A minibinder against a winged helix-turn-helix protein

The starting design is an 85-residue helical minibinder that rests mainly on its second helix, with help from the third and fourth. Its target is a winged helix-turn-helix domain-containing protein from Burkholderiales. The structures and binding changes here all come from a computer model that judges predicted interfaces, and none has been measured.

Target: MSNPISPDKMAALIEVRDLFPGLDSKSQCSRVLEFLQRGFMLSTFEGSRHLDVYHCPARILQLRAAGHNIITHWVTVETESGNPHRVGNYLLMRGEVQHAA

Starting design: SNMTLEEIVEKYLKKFAKVIKKYPNMSAKEFLEKIIDIANQFFFDIEELDFSKLSEEDLELIKKWVEDPPKAFRKAFKYLKKLLQ

Computed backbone of the complex, before any changes:
């Protein structure tokens, strides 16, 4: 489910969380977008644990509606109840210039 | 992929109903975690919809759900009560 987070990625998670404090959807979208613009992949688990974004797929839908080219790679896991569920992994397709600097 | 928005909503209202039925037997933390997970799975199914085929009303519903998921779930509980009558 979760892989070790590199020191560089962890530092970025911490910094981004502090840059856009707040629980509203705009603040959550800002945190997700800033983190993705730094070139890291974000999992739904990492979003909830480290960016205070508890509905990461909803933020991704909003960011896509705003024109950001974000791809989703799902990983399916099976719960003890035997019901499969997905964990999303998100990456901003490059494009042009990183805005994080 | 082949599901309409209405079918996705029905699917996840059933999943919410199952969790609500089990609520007396789980901690508040467990309940919240299950509700968040079901909501995220709902949004994953929404991501697979062909948005060019959605009506203006459906697009507006999705906008409201993504902006404020907790309010959408309260409306879903009301709808769910009618379905479970």
């Amino acid at each position: 489910m979760s892989n070790p987070i590199s020191p560089d990625k962890m530092a970025a998670l911490i910094e981004v969380r502090d840059l856009f404090p707040g629980l509203d959807s705009k603040s959550q979208c800002s945190r997700v977008l800033e983190f993705l613009q730094r070139g890291f992949m974000l999992s739904t688990f990492e979003g909830s644990r480290h960016l205070d974004v508890y509905h990461c797929p909803a933020r991704i839908l909003q960011l896509r509606a705003a024109g950001h080219n974000i791809i989703t790679h799902w990983v399916t896991v099976e719960t003890e109840s035997g019901n499969p569920h997905r964990v999303g992994n998100y990456l901003l397709m490059r494009g042009e210039v990183q805005h994080a600097a | 992929s082949n599901m309409t928005l209405e079918e996705i909503v029905e699917k996840y209202l059933k999943k919410f109903a199952k969790v609500i039925k089990k609520y007396p037997n789980m901690s508040a933390k467990e309940f919240l975690e299950k509700i968040i997970d079901i909501a995220n799975q709902f949004f994953f199914d929404i991501e697979e919809l062909d948005f060019s085929k959605l009506s203006e009303e459906d697009l507006e519903l999705i906008k409201k759900w993504v902006e404020d998921p907790p309010k959408a779930f309260r409306k879903a509980f009301k709808y769910l009560k009618k379905l479970l009558q």

The binder's second helix runs from the target's His55 loop, across the helix carrying Pro57, Leu61 and Arg64, to strands bearing Trp74 and Arg86. Each step mutates the current lead, initially this design, and is compared with it.

We begin with E47L. The binder's Glu47 forms a salt bridge with the target's Arg64, hydrogen bonds to Thr72 and Tyr90, and lies against Leu61 and Trp74. The variant ranks worse, and no reliable binding arrangement emerges. Leucine could supply nonpolar contact, but probably leaves those polar groups without a partner.

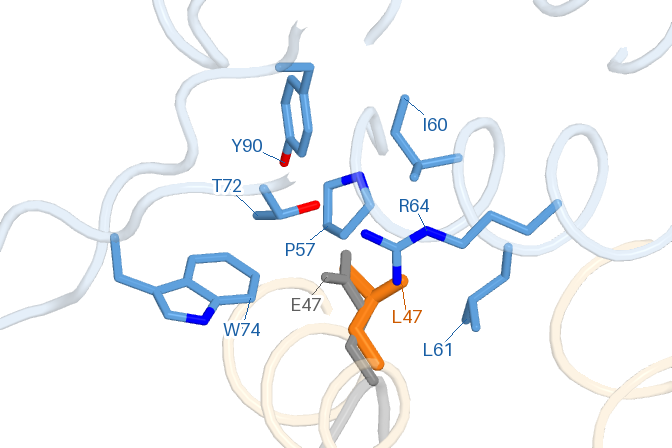
E47L near the target's Arg64, Thr72 and Tyr90, with the old side chain gray, the new one orange and target residues blue. Throughout, dashed lines are the polar contacts of just the one model drawn; only those that persist from model to model count as bonds in the text.

The second step pairs D45E with E47I. Asp45 makes a salt bridge to the target's Arg86, while Glu47 holds Arg64. The pair is predicted to bind far more weakly, with no dependable placement. Losing the charge at 47 is a plausible cause, though the longer acid at 45 may contribute.

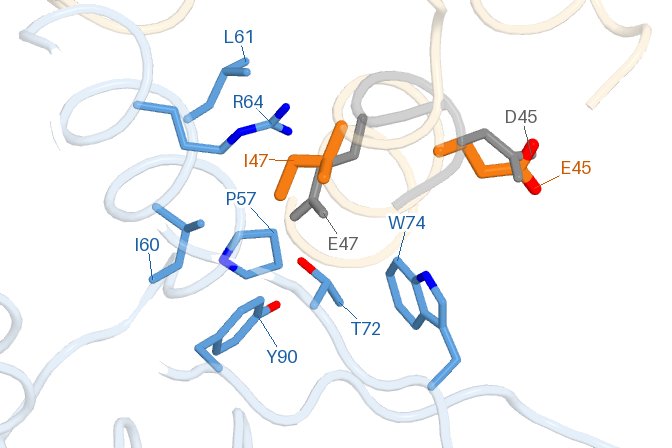
E47I and D45E, with the target's Leu61, Arg64 and Trp74.

Next comes N40D. Asn40 hydrogen bonds to the target's His55 and the backbone of Tyr54, and touches Pro57. This mutation is predicted to destabilize the complex, and the docking becomes uncertain. Aspartate has a similar shape but cannot donate a hydrogen bond, which may matter beside this loop.

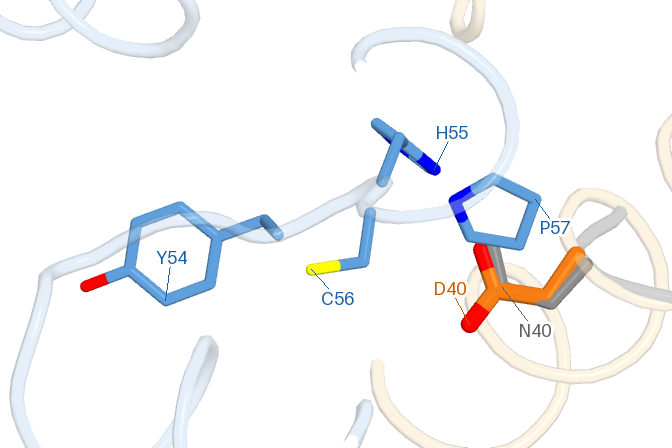
N40D beside the target's Tyr54, His55 and Pro57.

Step four combines E47D, shortening the partner of the target's Arg64, with E67A, at a residue that only grazes Ser25, Arg59 and Gln62. The ranking is essentially unchanged, so the starting design stays. Asp47 keeps the salt bridge and Leu61 contact but loses Trp74 and the hydrogen bonds, while Ala67 remains peripheral. Set beside leucine and isoleucine, this suggests that charge matters most at 47.

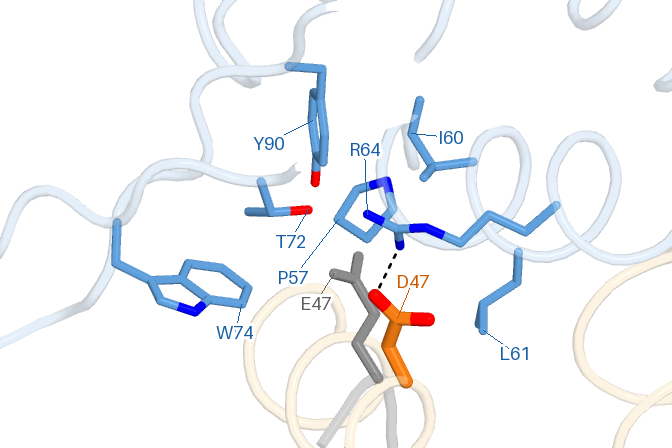
E47D facing the target's Leu61, Arg64 and Tyr90.

Now consider F44V with E67R. Phe44 nestles among the target's Thr44, Pro57, Trp74, Arg86 and Gly88, while Glu67 sits at the rim. Predicted binding weakens, and the model cannot settle on a complex. Valine may underfill the ring's space, or arginine may be repelled by the target's Arg59.

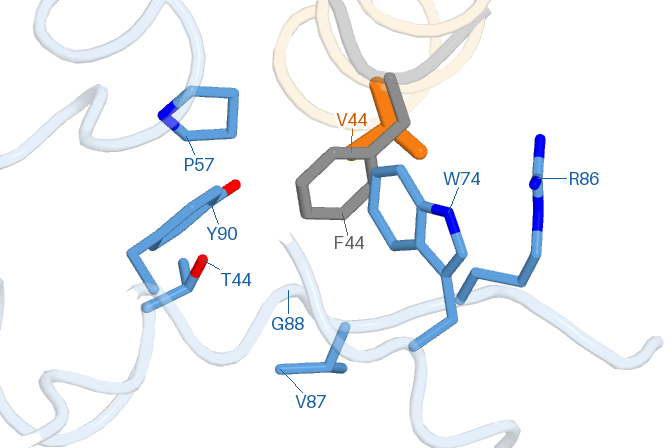
F44V among the target's Thr44, Pro57 and Trp74.

Step six brings A39G and F44Y. Ala39 just brushes the target's His55, and Phe44 occupies the site we have just seen. This variant ranks better and becomes the current lead. Gly39 stays marginal, while Tyr44 keeps the ring contacts, reaches Val87, and hydrogen bonds to the target's Thr44 and Gly88 backbone. The binder's Phe43 gains contact with His55, although Asn40 and Gln41 each lose a backbone hydrogen bond. The new hydroxyl is an attractive explanation, but the two mutations are not tested separately.

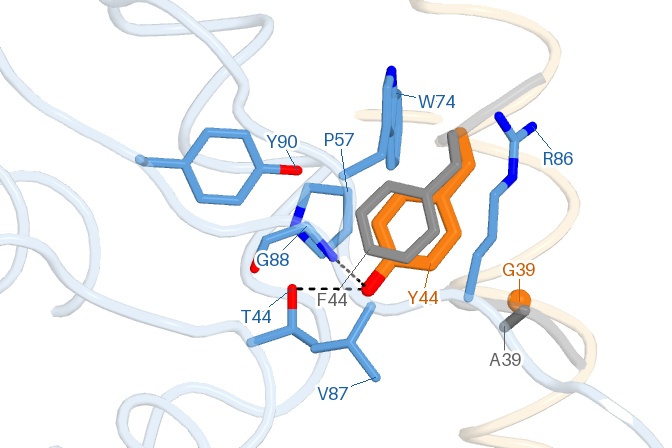
F44Y and A39G, with the target's Thr44, Trp74 and Gly88.

On the third helix we try V66T. Val66 sits against the target's Ala58, Leu61 and Gln62, and its backbone hydrogen bonds to Arg59. Predicted binding stays about level, and the mutation is not kept. Threonine makes the same contacts, as its similar branched shape would suggest.

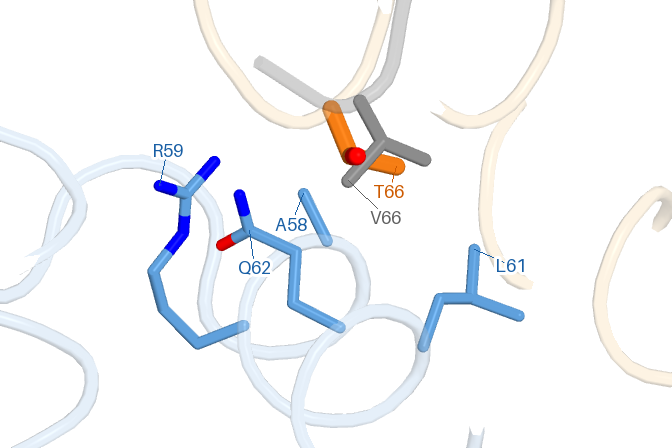
V66T against the target's Ala58, Leu61 and Gln62.

V66R changes that same valine on the target's helix. It is predicted to destabilize the complex severely, leaving no trustworthy pose. A long, positive side chain probably fits poorly so close to Ala58 and Leu61.

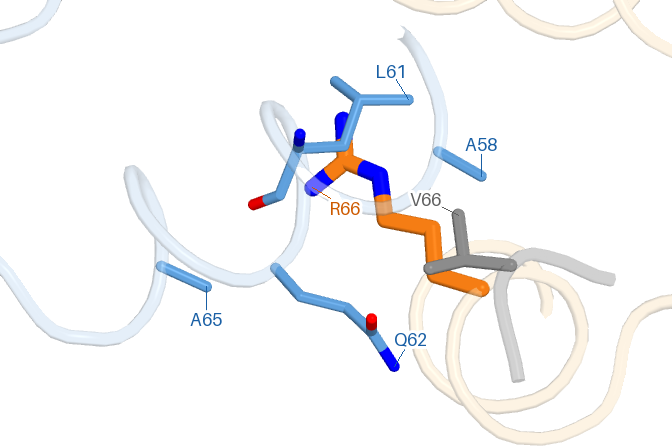
V66R laid onto the earlier design's pose, near the target's Ala58, Leu61 and Ala65.

Step nine joins Y12T to V66T. Tyr12, on the first helix, has no lasting contact with the target, while Val66 meets Ala58, Leu61 and Gln62. The pair is predicted to bind more tightly, and both mutations enter the current lead. Thr66 keeps valine's contacts, Thr12 makes none, and Glu47 shifts its packing toward the target's Leu61 and Tyr90. Since V66T alone was neutral, the gain seems to need Y12T, alone or in combination, though direct contacts do not explain it.

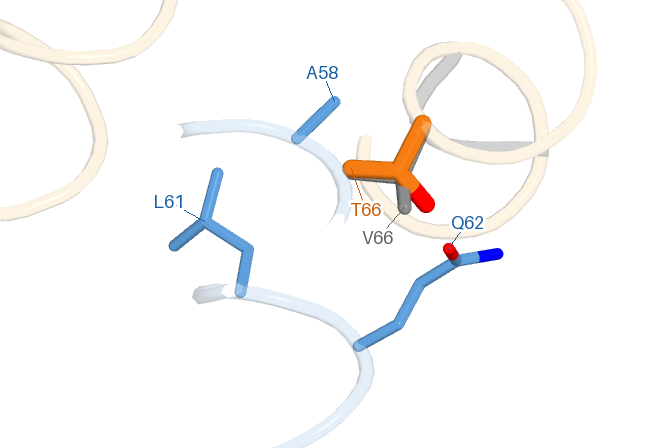
V66T with the target's Ala58, Leu61 and Gln62.

Then we have F43L and D45P. Phe43 covers the target's His55, Pro57, Ala58 and Leu61, and Asp45 pairs with Arg86. The result ranks far worse and cannot be placed reliably. Proline removes the charge and may distort the main binding helix, while leucine offers less surface than the ring.

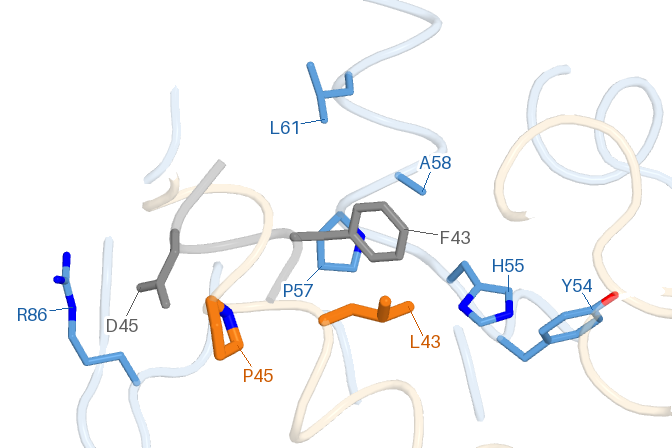
F43L and D45P, with the target's His55, Pro57, Leu61 and Arg86.

Step eleven is Y44R with E47K. Tyr44 bonds to the target's Thr44 and Gly88, and Glu47 to Arg64, Thr72 and Tyr90. Predicted binding is much weaker, with no convincing pose. Both new side chains are positive, so repulsion from the target's Arg64 and Arg86 is likely, on top of losing the ring.

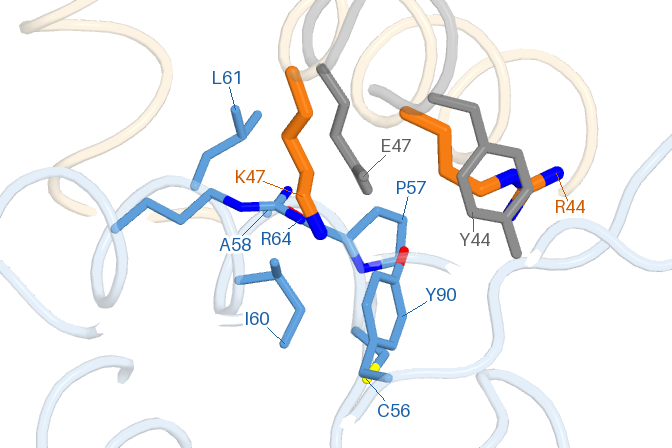
Y44R and E47K laid onto the earlier design's pose, near the target's Pro57, Arg64 and Tyr90.

Next, T66V restores valine where threonine meets the target's Ala58, Leu61 and Gln62, and K78F alters a fourth-helix residue with no regular target contact. The variant ranks worse. Val66 keeps its partners and Phe78 finds none, while Glu47 loses its packing against Tyr90. Because valine and threonine were equivalent earlier, K78F may be responsible, but the contacts offer little explanation.

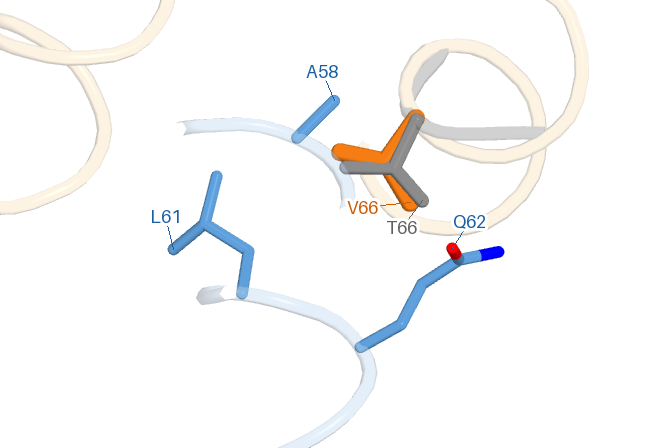
T66V beside the target's Ala58, Leu61 and Gln62.

Step thirteen combines E47A and E48D. Glu47 pairs with the target's Arg64, and Glu48 now hydrogen bonds to Trp74 and forms a salt bridge with Arg86. The mutations are predicted to destabilize the complex greatly, and its geometry is unresolved. Alanine again removes the charge at 47, and the shorter acid at 48 may add to the loss.

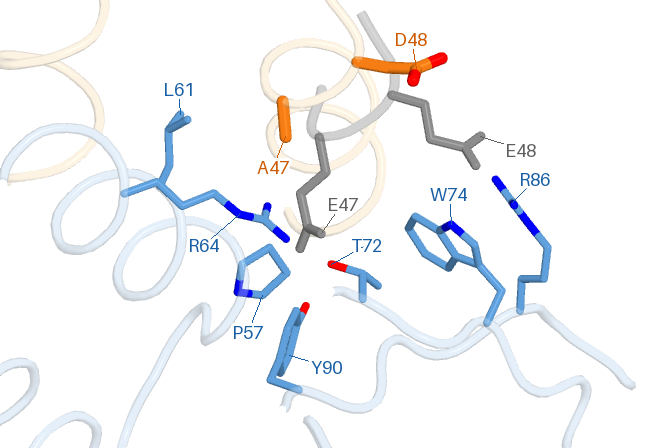
E47A and E48D, with the target's Arg64, Trp74 and Arg86.

We turn to T66L with F77Y. Thr66 rests on the target's helix, while Phe77 has no consistent target partner. This pair ranks much worse. Leu66 touches the same residues as threonine, Tyr77 remains off the interface, and Glu47 loses its packing against Tyr90. Leucine may be too bulky, or tyrosine may disturb the binder's fold, but the contacts cannot tell us.

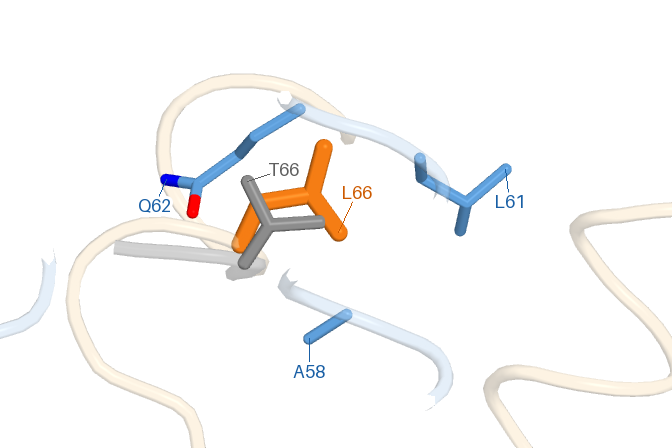
T66L against the target's Ala58, Leu61 and Gln62.

Step fifteen is F42M. Phe42 belongs to the main binding helix but makes no sustained contact with the target. The mutation is predicted to stabilize the complex and joins the current lead. Met42 also stays off the interface, so contacts do not explain the gain. Perhaps its flexibility lets the binder's helices settle better.

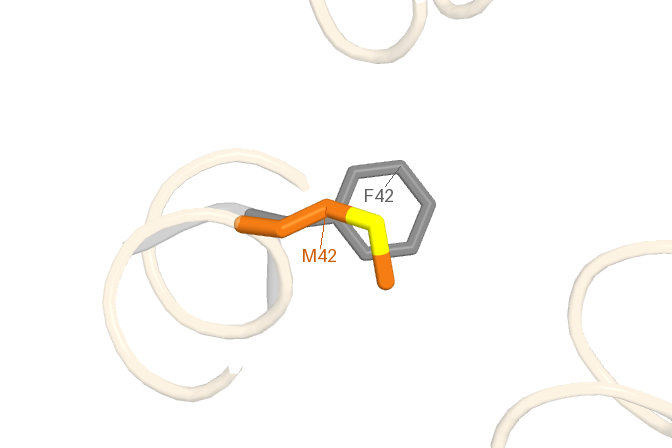
F42M, with no target residue close enough to be drawn.

Step sixteen pairs F43V with E48D. Phe43 spans the target's His55, Pro57, Ala58 and Leu61, and Glu48 pairs with Arg86. The variant is predicted to bind far more weakly. Asp48 retains the salt bridge, but Val43 no longer reaches His55. The binder's Ile46 also loses Leu61, and Glu47 loses its hydrogen bonds. The smaller side chain at 43 may loosen the whole helix, though E48D could share the blame.

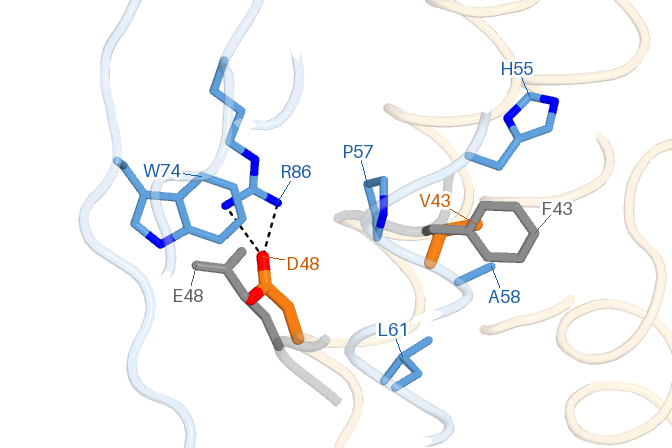
F43V and E48D, with the target's His55, Leu61, Trp74 and Arg86.

The best design overall is the one from step fifteen, carrying Y12T, A39G, F42M, F44Y and V66T. It ranks far better than the start, and its interface is predicted with confidence.

Final design: SNMTLEEIVEKTLKKFAKVIKKYPNMSAKEFLEKIIDIGNQMFYDIEELDFSKLSEEDLELIKKWTEDPPKAFRKAFKYLKKLLQ

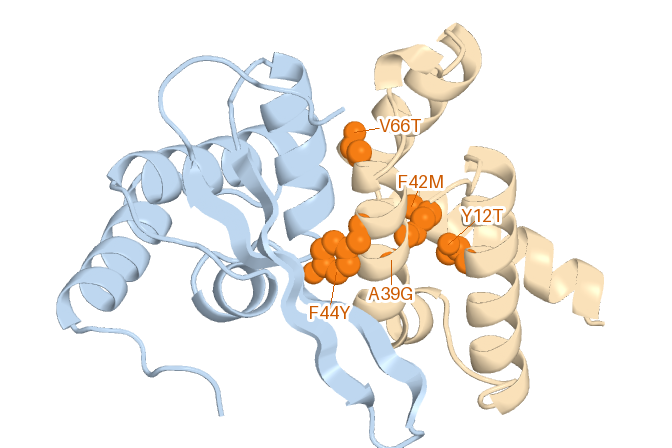
The whole final complex, with the target pale blue, the binder pale orange and side chains that differ from the start as orange spheres.

So what does this target want? The predictions favor aromatic rings at the center of the binding helix: Phe43 over the target's Pro57 and Leu61, and Tyr44 where its hydroxyl can reach the target's Thr44 and Gly88. They favor an acid at binder position 47 facing Arg64, and the best design keeps Asp45 and Glu48 beside Arg86. Position 40 prefers asparagine to aspartate by the target's His55, and position 66 suits a small branched residue, threonine or valine. Positions 12 and 42 show that residues away from the interface deserve attention too.

The predictions argue against nonpolar residues at 47 and arginine at 66. With less certainty, since these came in pairs, they also discourage shrinking either ring, shortening Glu48, putting proline in the binding helix, and bringing positive charge toward the target's arginines.